Reading an antibody interface with a DUF433 protein

The target is a DUF433 domain-containing protein from a Poribacteria bacterium, and the sequence shown may be one domain of it.

Target sequence: MKKSMNKVNKMPKRTYKRVNLGKYIVADPYICHGKPTFKGTRKMVHCLIEAFESGFSIDELVDEAELPRAAIVEAIELAAKAVKKYYSVPYPKPKPIEEVIKEEAASSGGVTAGDKG

The binder is an antibody Fv, with VH and VL each numbered sequentially.

Starting design: VH: DVQLQESGPSLVKPSQTLSLTCSVTGDSISSDSWSWIRKFPGNRLEYMGYVDSDGETYYNPSLKSRISITRDTSKNQYYLDLNSVTTEDTATYYCANHESGYWGQGTLVTVSA VL: DIVLTQSPATLSVTPGNSVSLSCRASQSLENSIHWYQQKSHESPRLLIKYLLIRASGIPSRFRGRGRGTRFRLSINSVETEDFGMYFCQQSFDPPYTFGGGTKLEIK

Folding the sequences together gives this model.
């Protein structure tokens, strides 16, 4: 009997890959449900970012969150990259300068020579 | 502005199954973890279990043979079934969202013959 | 299971004074500790999540801190609306567990 190509026994497997996000930060599918954490810990990067909203300075977080200053800086850099990557919108590209110049020359220099018929 | 509301019976007889529903508004239950917690007389809180965004469950080992947590994402509801209850299961039952910290108002369930 | 031990069981304070409530864990929690307030006839209210972060709408007089296995909730200049029960809760390893609570009451 032929196998059904629609049965669950042919479903593609999910790829569970650990992603290195920097010197101090990793997204490991087996830690904190894949949310970015500081390497060697279960401290989630987004929780550290929220701590600034609660009024903590970087120096306070070095002590209170027990993280190297460089790790905190890396978390801030990662957040900035994520904002740029995920929330930028399409923009119209400006015309090349040569095209603008050519259009202006044709408009002004060709009016009597046959632009209008 | 997530809101949770427990519903179900307030009185259950020993040996029966306690069944509760949590109705969630303001967020999808597919996107987070959703918990059942109970408070016994005397102010002791017990975390009973949760269902996560993938529909996977975790149960407190003290309840593992008696507890079931399920969900219906089309109704945006999740459920608690606790089998073979005794008077020691008398408690106020809360549903709660783990990440946001929102809790329902709680429902007192008394187990009494 | 991770055991959370809260002390003292009851803490009496005059409004305007500051207090510190203790929660000790049977193992390191890193930052996976949370604090709830529960007043009579109300549901628990999240005060602090993940050790340091105040929940939305929580006044700045509430502050969490700690390291290793020892954690504290500070309330600077206690107000009359602050009296009630306070619970710590861990989410480091399932099953998640609660402390036994500290009752904050008027002197």
């Amino acid at each position: 009997m032929k196998k059904s190509m629609n049965k669950v026994n042919k479903m593609p497997k999910r790829t569970y890959k650990r992603v290195n996000l920097g010197k101090y930060i990793v997204a490991d599918p087996y830690i904190c449900h894949g949310k970015p954490t500081f390497k060697g810990t279960r401290k989630m990067v987004h929780c550290l970012i929220e701590a600034f909203e609660s009024g903590f300075s970087i120096d306070e977080l070095v002590d209170e969150a027990e993280l190297p200053r460089a790790a905190i800086v890396e978390a801030i850099e990662l957040a900035a990259k994520a904002v740029k990557k995920y929330y930028s919108v399409p923009y119209p590209k400006p015309k090349p300068i040569e095209e603008v110049i050519k259009e202006e020359a044709a408009s002004s220099g060709g009016v009597t020579a046959g632009d209008k018929g | 502005d997530v809101q949770l509301q427990e519903s179900g019976p307030s009185l259950v007889k020993p040996s029966q199954t306690l069944s509760l529903t949590c109705s969630v508004t303001g967020d999808s239950i597919s996107s987070d973890s959703w918990s059942w917690i109970r408070k016994f007389p005397g102010n002791r809180l017990e975390y009973m279990g949760y269902v996560d965004s993938d529909g996977e469950t975790y149960y407190n080992p003290s309840l593992k043979s008696r507890i079931s947590i399920t969900r219906d994402t089309s109704k945006n509801q999740y459920y608690l079934d606790l089998n073979s209850v005794t008077t020691e299961d008398t408690a106020t039952y809360y549903c709660a969202n783990h990440e946001s910290g929102y809790w329902g108002q709680g429902t007192l369930v008394t187990v009494s013959a | 299971d991770i055991v959370l031990t809260q002390s003292p069981a009851t803490l009496s304070v005059t409004p305007g004074n500051s207090v510190s409530l203790s929660c000790r864990a049977s193992q390191s929690l890193e930052n996976s500790i949370h604090w709830y307030q529960q007043k009579s006839h109300e549901s628990p209210r999240l005060l602090i999540k993940y050790l340091l972060i105040r929940a939305s709408g929580i006044p700045s007089r509430f502050r969490g801190r700690g390291r290793g296995t020892r954690f504290r909730l500070s309330i600077n200049s206690v107000e009359t609306e602050d009296f009630g029960m306070y619970f710590c809760q861990q989410s480091f390893d399932p099953p998640y567990t609660f402390g036994g609570g500290t009752k904050l009451e008027i002197k």

The site on the target comprises a loop from Gly40 to Met44, a helical stretch bearing Cys47, Glu50, Ala51 and Ser54, and a mostly acidic region from Phe56 to Glu66. All structures and binding outcomes here are computer predictions, not measurements. Each mutant is built on the running best and compared with it.

We begin with VL L52V, in CDR-L2, where the leucine packs against target Phe56 and Glu64. Following this substitution, the complex shows greatly impaired predicted binding. The mutant has no reliable placement on the target. Valine is shorter and branches nearer the backbone, so it probably cannot fill the same space. The starting design remains the running best.

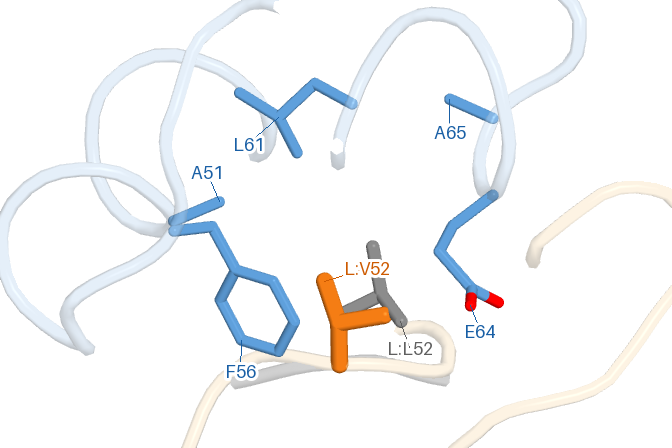
VL L52V beside target Phe56, Leu61 and Glu64, with the old side chain gray, the new one orange and target residues blue. These views use one predicted model apiece and draw its polar contacts as dashes; a bond that most other predictions lack is treated as absent in the text.

The next mutant combines VH D54H with VL Y50W and D93P. VH Asp54 grazes target Arg14, VL Tyr50 rests on Met44 and Cys47, and VL Asp93 forms a salt bridge with Arg42. This variant's predicted binding is stronger than that of the running best, and all three substitutions carry forward. Trp50 keeps the tyrosine's partners, while His54 and Pro93 make no steady contact. VL Ile53 loses Cys47, and VL Phe92 loses its backbone hydrogen bond to Arg42. A larger ring may cover the sulfur-bearing side chains better, but the contacts do not explain the gain.

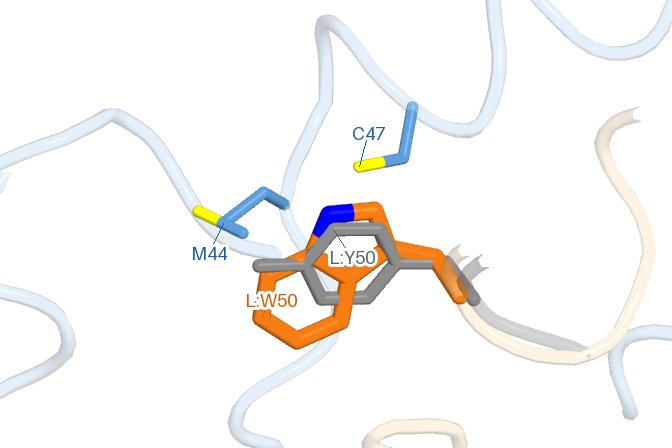
VL Y50W with target Met44 and Cys47.

Now take VL K49R, L52F and R54L. Framework Lys49 pairs with target Glu50, Leu52 now packs on Phe56, Glu64 and Ala65, and Arg54 packs and hydrogen-bonds with Ser54. If I had to sum up the prediction in a word, it'd be worse. Arg49 keeps the salt bridge, but Phe52 loses Glu64 and Leu54 loses the hydrogen bond to the target's backbone. Either loss could contribute, and the mutant is dropped.

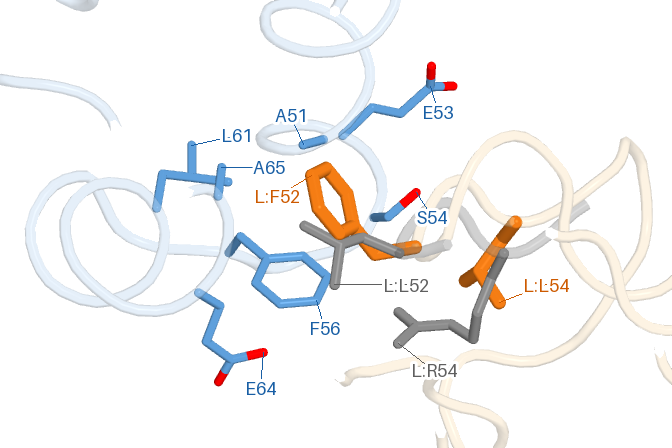
VL L52F and R54L near target Ser54, Phe56 and Glu64.

Consider VH Y50L with VL L51F and L52V. VH Tyr50 only brushes target His33, VL Leu51 only brushes Glu64, and VL Leu52 sits against Phe56, Glu64 and Ala65. What happens to predicted binding is that it falls sharply. The binder shifts, VH Leu50 has no steady partner, and Phe51 takes over Glu64 and Ala65, leaving Val52 only Phe56. A bulkier neighbor seemingly cannot compensate for the shortened side chain.

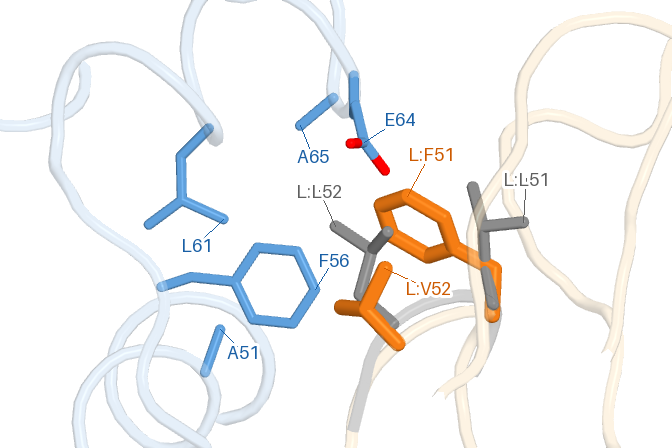
VL L52V and L51F near target Phe56, Glu64 and Ala65.

VL I53V removes one carbon from a side chain lying against target Glu50 and Ala51. Carrying it, the binder is improved in predicted binding, and this becomes the running best. Val53 keeps those partners and adds Cys47, although the salt bridge from VL Lys49 to Glu50 disappears. The smaller side chain plausibly nestles more easily against the helix.

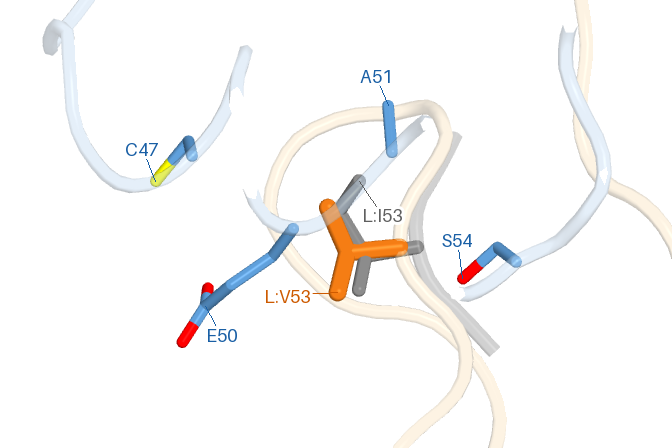
VL I53V against target Cys47, Glu50 and Ala51.

Next come VH Y50F and VL N31S and V53L. VH Tyr50 has no steady contact, VL Asn31 in CDR-L1 packs on target Lys43, and Val53 lies on Cys47, Glu50 and Ala51. Following these substitutions, the complex shows much poorer predicted binding. VH Phe50 remains unengaged, Ser31 hardly reaches Lys43, and Leu53 keeps the valine's partners. Lost packing or crowding at the helix may contribute, though the contacts change little for so large a drop.

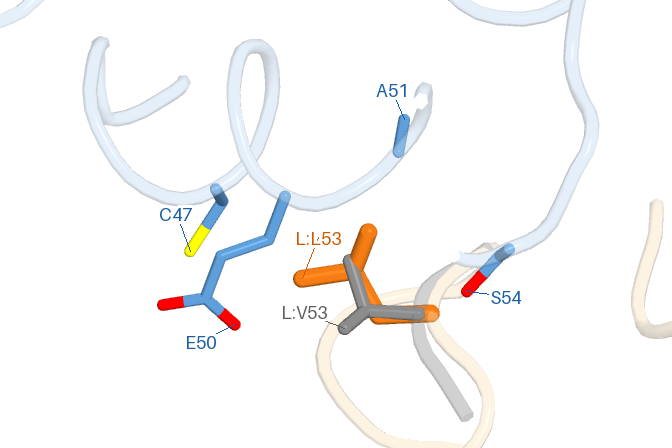
VL V53L against target Cys47, Glu50 and Ala51.

VL L52P, R54G and F92Y alter the leucine on target Phe56, the arginine bonded to Ser54, and the CDR-L3 ring on Arg42. Binding for this variant is predicted to be far weaker than that of the running best. No dependable bound arrangement emerges. Proline constrains the backbone and glycine loosens it, so together they may distort CDR-L2 while removing useful side chains.

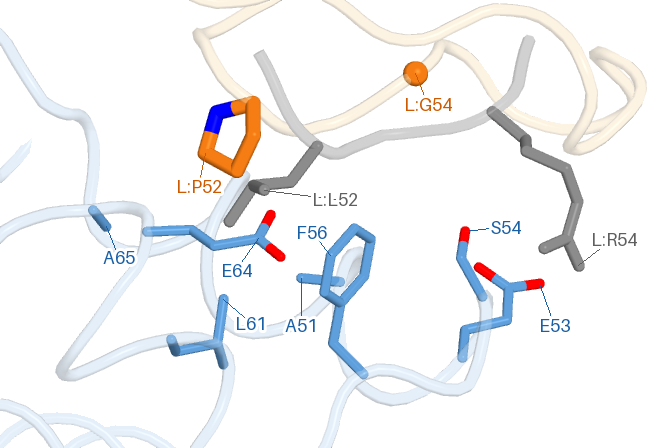
VL L52P and R54G near target Ser54, Phe56 and Glu64.

In VL W50Y, F92W and P93D, two positions return to their starting residues. Beforehand, Trp50 covers target Met44 and Cys47, Phe92 packs on Arg42, and Pro93 has no steady partner. In a word, the prediction is better, and all three carry forward. Tyr50 holds the same patch, Trp92 packs on Arg42 and bonds to it through its own backbone, and Asp93 restores the salt bridge. VL Lys49 regains Glu50, while Val53 loses Cys47. A broad ring beside an acid suits arginine's flat, positive end, a likely explanation, though no substitution is isolated.

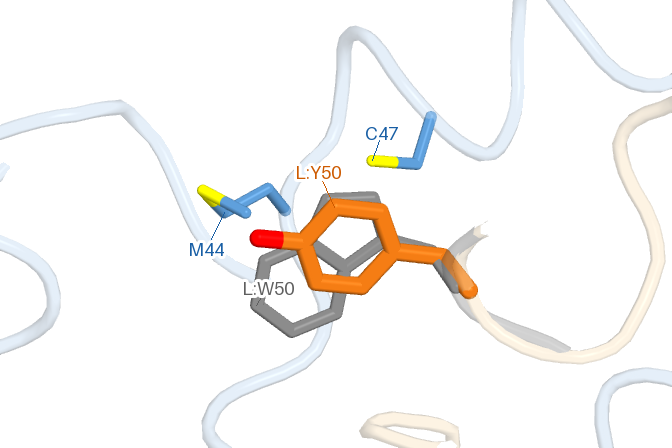
VL W50Y with target Met44 and Cys47.

Turn to VL E30D, N31L and P94L. Glu30 packs on target Thr41 and hydrogen-bonds to the backbone of Arg42, Asn31 touches Lys43, and Pro94 makes no steady contact. Predicted binding goes down. Asp30 trades the glutamate's contacts for a salt bridge with Lys43, Leu31 still touches Lys43, and Leu94 stays unengaged. VL Leu52 also loses Ala65. The shorter acid may lack the reach needed to hold the target's backbone.

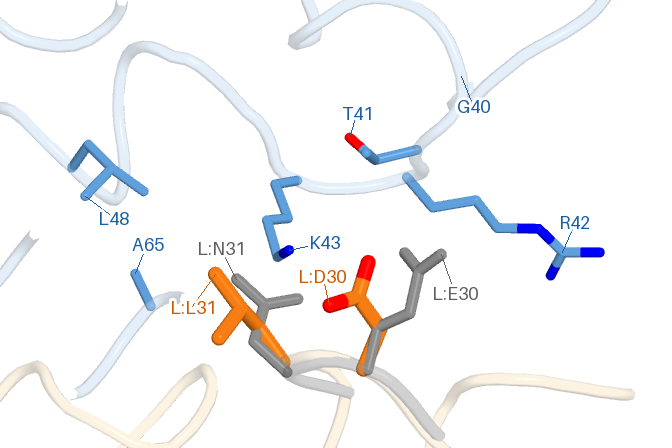
VL E30D and N31L near target Thr41, Arg42 and Lys43.

VL W92E puts an acid in place of the ring packed on target Arg42. Carrying it, the binder is impaired in predicted binding. Glu92 finds no steady partner, and the neighboring Asp93 loses its salt bridge. Opposite charge alone is apparently insufficient, and the ring may hold Arg42 where the aspartate can meet it.

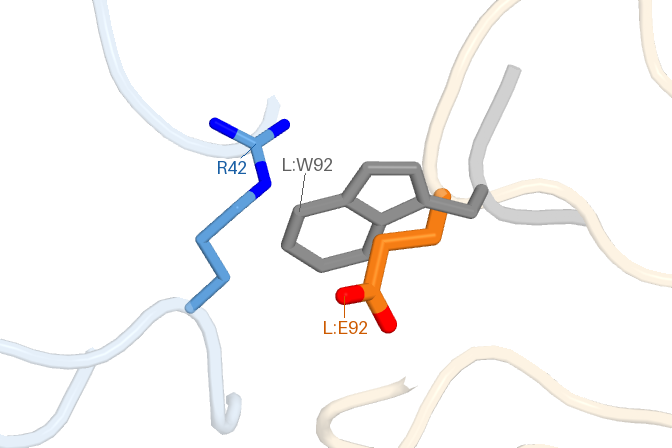
VL W92E beside target Arg42.

VL L52Y replaces the leucine against target Phe56, Glu64 and Ala65. Following this substitution, the complex shows reduced predicted binding. Tyr52 gains Ala51 and loses Glu64 as the binder shifts, while VL Val53 moves from Ala51 to Cys47 and VL Lys49 parts from Glu50. The ring seems to need more room than this spot offers.

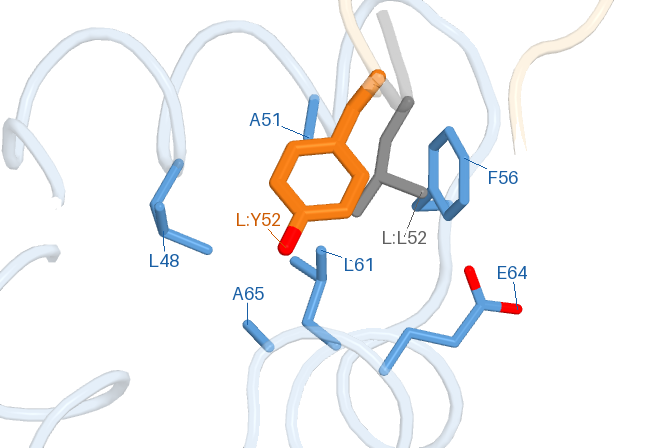
VL L52Y near target Ala51, Phe56, Glu64 and Ala65.

VL Y50N, L52D and V53Y change the residues resting on target Met44 and Cys47, on Phe56, and on Glu50 and Ala51, respectively. This variant's predicted binding is far weaker than that of the running best. It cannot be placed with confidence. Plausibly, Asn50 gives up nonpolar surface, Asp52 brings negative charge toward Glu64, and Tyr53 crowds the helix.

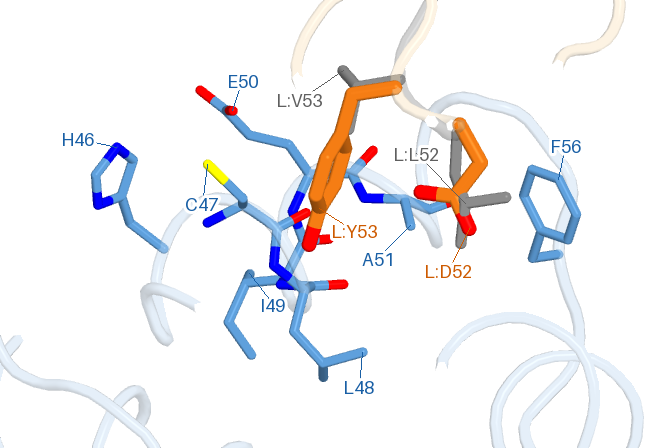
VL V53Y and L52D, overlaid on the earlier design's pose, near target Glu50, Ala51 and Phe56.

Now consider VL L52R, R54Y and D93W, where the old residues pack on target Phe56, bond to Ser54 and pair with Arg42, respectively. Summed up briefly, the prediction is much worse. Again there is no trustworthy pose. Arginine might seem suited to nearby Glu64, but the spot is largely nonpolar, and the other substitutions remove polar partners for Ser54 and Arg42. Their effects cannot be separated.

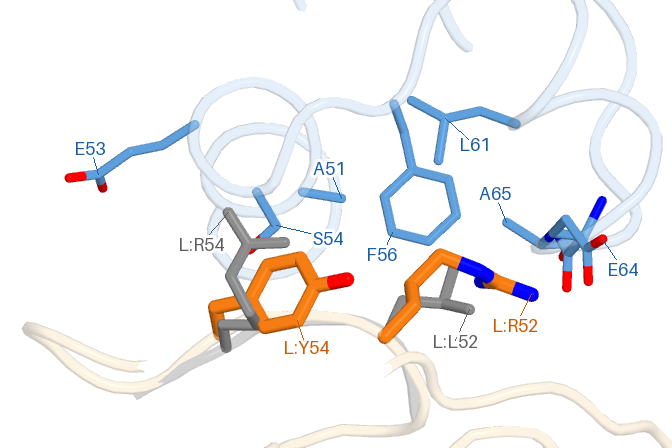
VL L52R and R54Y, overlaid on the earlier design's pose, near target Ser54, Phe56 and Glu64.

VL V53Y alone replaces the valine against target Glu50 and Ala51. What happens to predicted binding is that it drops steeply. Tyr53 retains only Glu50, and framework VL Arg63 loses its salt bridge with Glu60. A large ring probably cannot lie as close to the helix, which fits the earlier gain from shrinking isoleucine to valine.

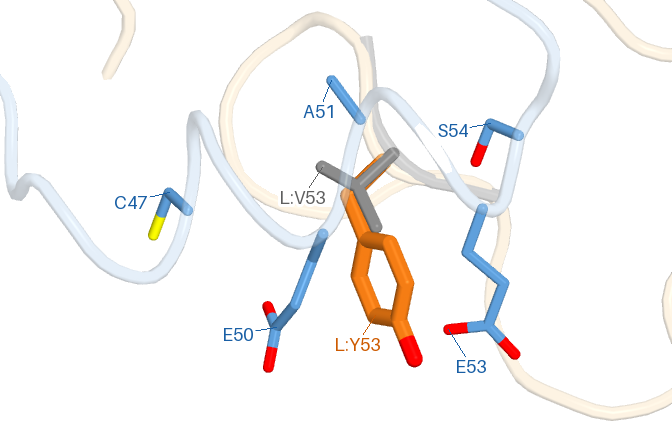
VL V53Y near target Glu50, Ala51 and Ser54.

Take VL K49T, L51I and W92Y. Lys49 pairs with target Glu50, Leu51 grazes Glu64, and Trp92 packs and bonds with Arg42. Carrying these, the binder is greatly impaired in predicted binding. Tyr92 preserves the tryptophan's contacts, but Thr49 and Ile51 have no steady partners, and VL Leu52 loses Ala65. Removing a positive charge beside Glu50 may matter, although I53V improved the prediction while losing that same bridge, so the cause is uncertain.

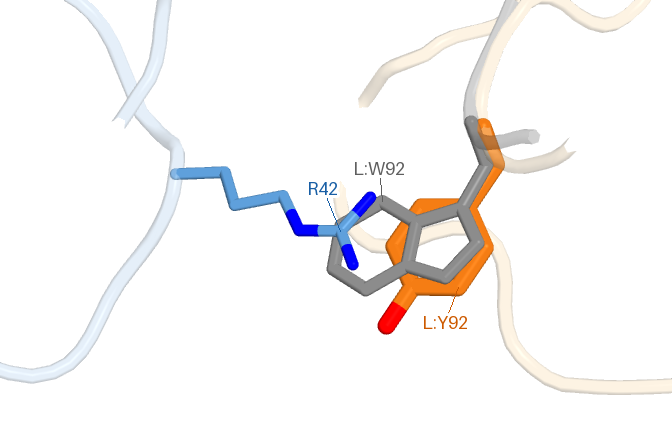
VL W92Y beside target Arg42.

VL Y50D exchanges the ring on target Met44 and Cys47 for a small acid. Following this substitution, the complex shows impaired predicted binding. Asp50 keeps Cys47 but loses Met44. Tyrosine and tryptophan both span the pair, suggesting that this patch calls for a broad, uncharged surface.

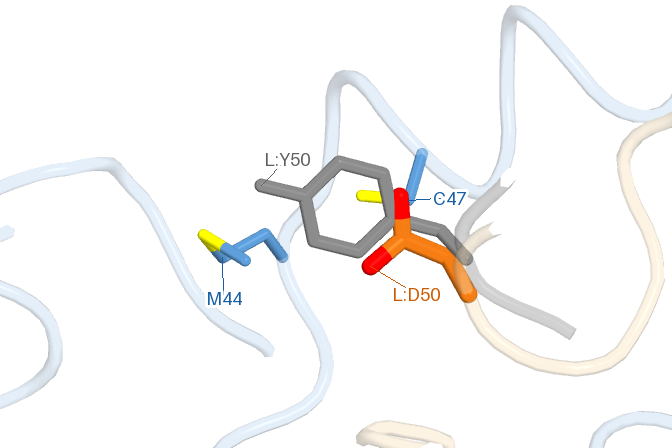
VL Y50D with target Met44 and Cys47.

In VL L51I, R54S and D93N, the old residues graze target Glu64, pack and bond with Ser54, and pair with Arg42, respectively. This variant's predicted binding is weaker than that of the running best. Ile51 has no steady contact, VL Ser54 keeps only the bond made by its own backbone, and Asn93 offers Arg42 a neutral hydrogen bond in place of a salt bridge. Lost reach and charge probably both cost something.

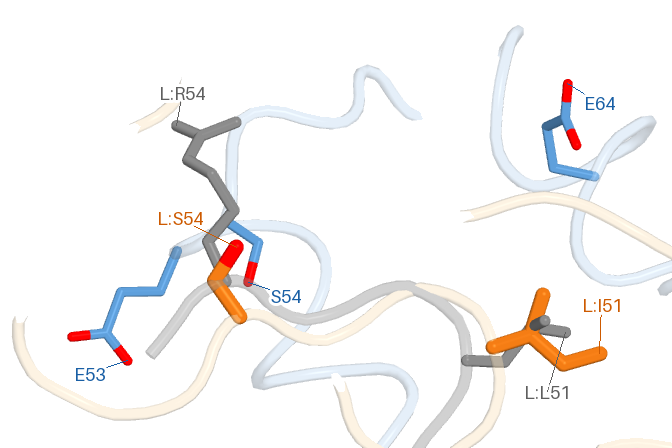
VL R54S and L51I near target Glu53, Ser54 and Glu64.

The overall best is therefore the design produced by VL W50Y, F92W and P93D. It differs from the start by VH D54H and VL I53V and F92W, and is predicted to bind far better, with a confidently modelled interface. VH His54 was never tested alone and showed no steady contact, so its contribution is unknown.

Final design: VH: DVQLQESGPSLVKPSQTLSLTCSVTGDSISSDSWSWIRKFPGNRLEYMGYVDSHGETYYNPSLKSRISITRDTSKNQYYLDLNSVTTEDTATYYCANHESGYWGQGTLVTVSA VL: DIVLTQSPATLSVTPGNSVSLSCRASQSLENSIHWYQQKSHESPRLLIKYLLVRASGIPSRFRGRGRGTRFRLSINSVETEDFGMYFCQQSWDPPYTFGGGTKLEIK

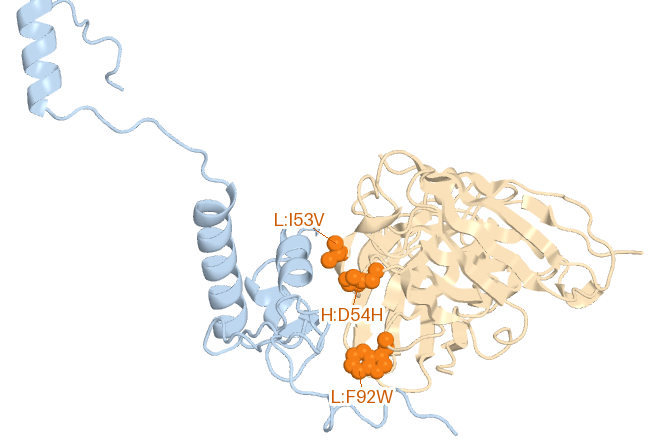
The final complex, with the target pale blue, the binder pale orange and side chains differing from the start as orange spheres.

What does this target want? The predictions favor an interface carried by VL and centered on CDR-L2: an aromatic ring at 50 over target Met44 and Cys47, leucine at 52 against Phe56, Glu64 and Ala65, and a compact valine at 53 against Glu50 and Ala51. With less certainty, since they changed only in combinations, they favor VL Arg54 reaching target Ser54, and VL Glu30 and Asn31 along the Thr41 to Lys43 loop. Target Arg42 is best served by a ring at VL 92 beside an aspartate at 93.

Positive framework residues complement the target's acids, with VL Lys49 meeting Glu50, Arg63 meeting Glu60, Arg65 meeting Glu64, and Arg67 meeting Asp63 and Glu66, although these arginines were never varied. The predictions argue against shortening or enlarging VL Leu52, adding bulk at VL 53, and replacing the rings at VL 50 or 92 with acids.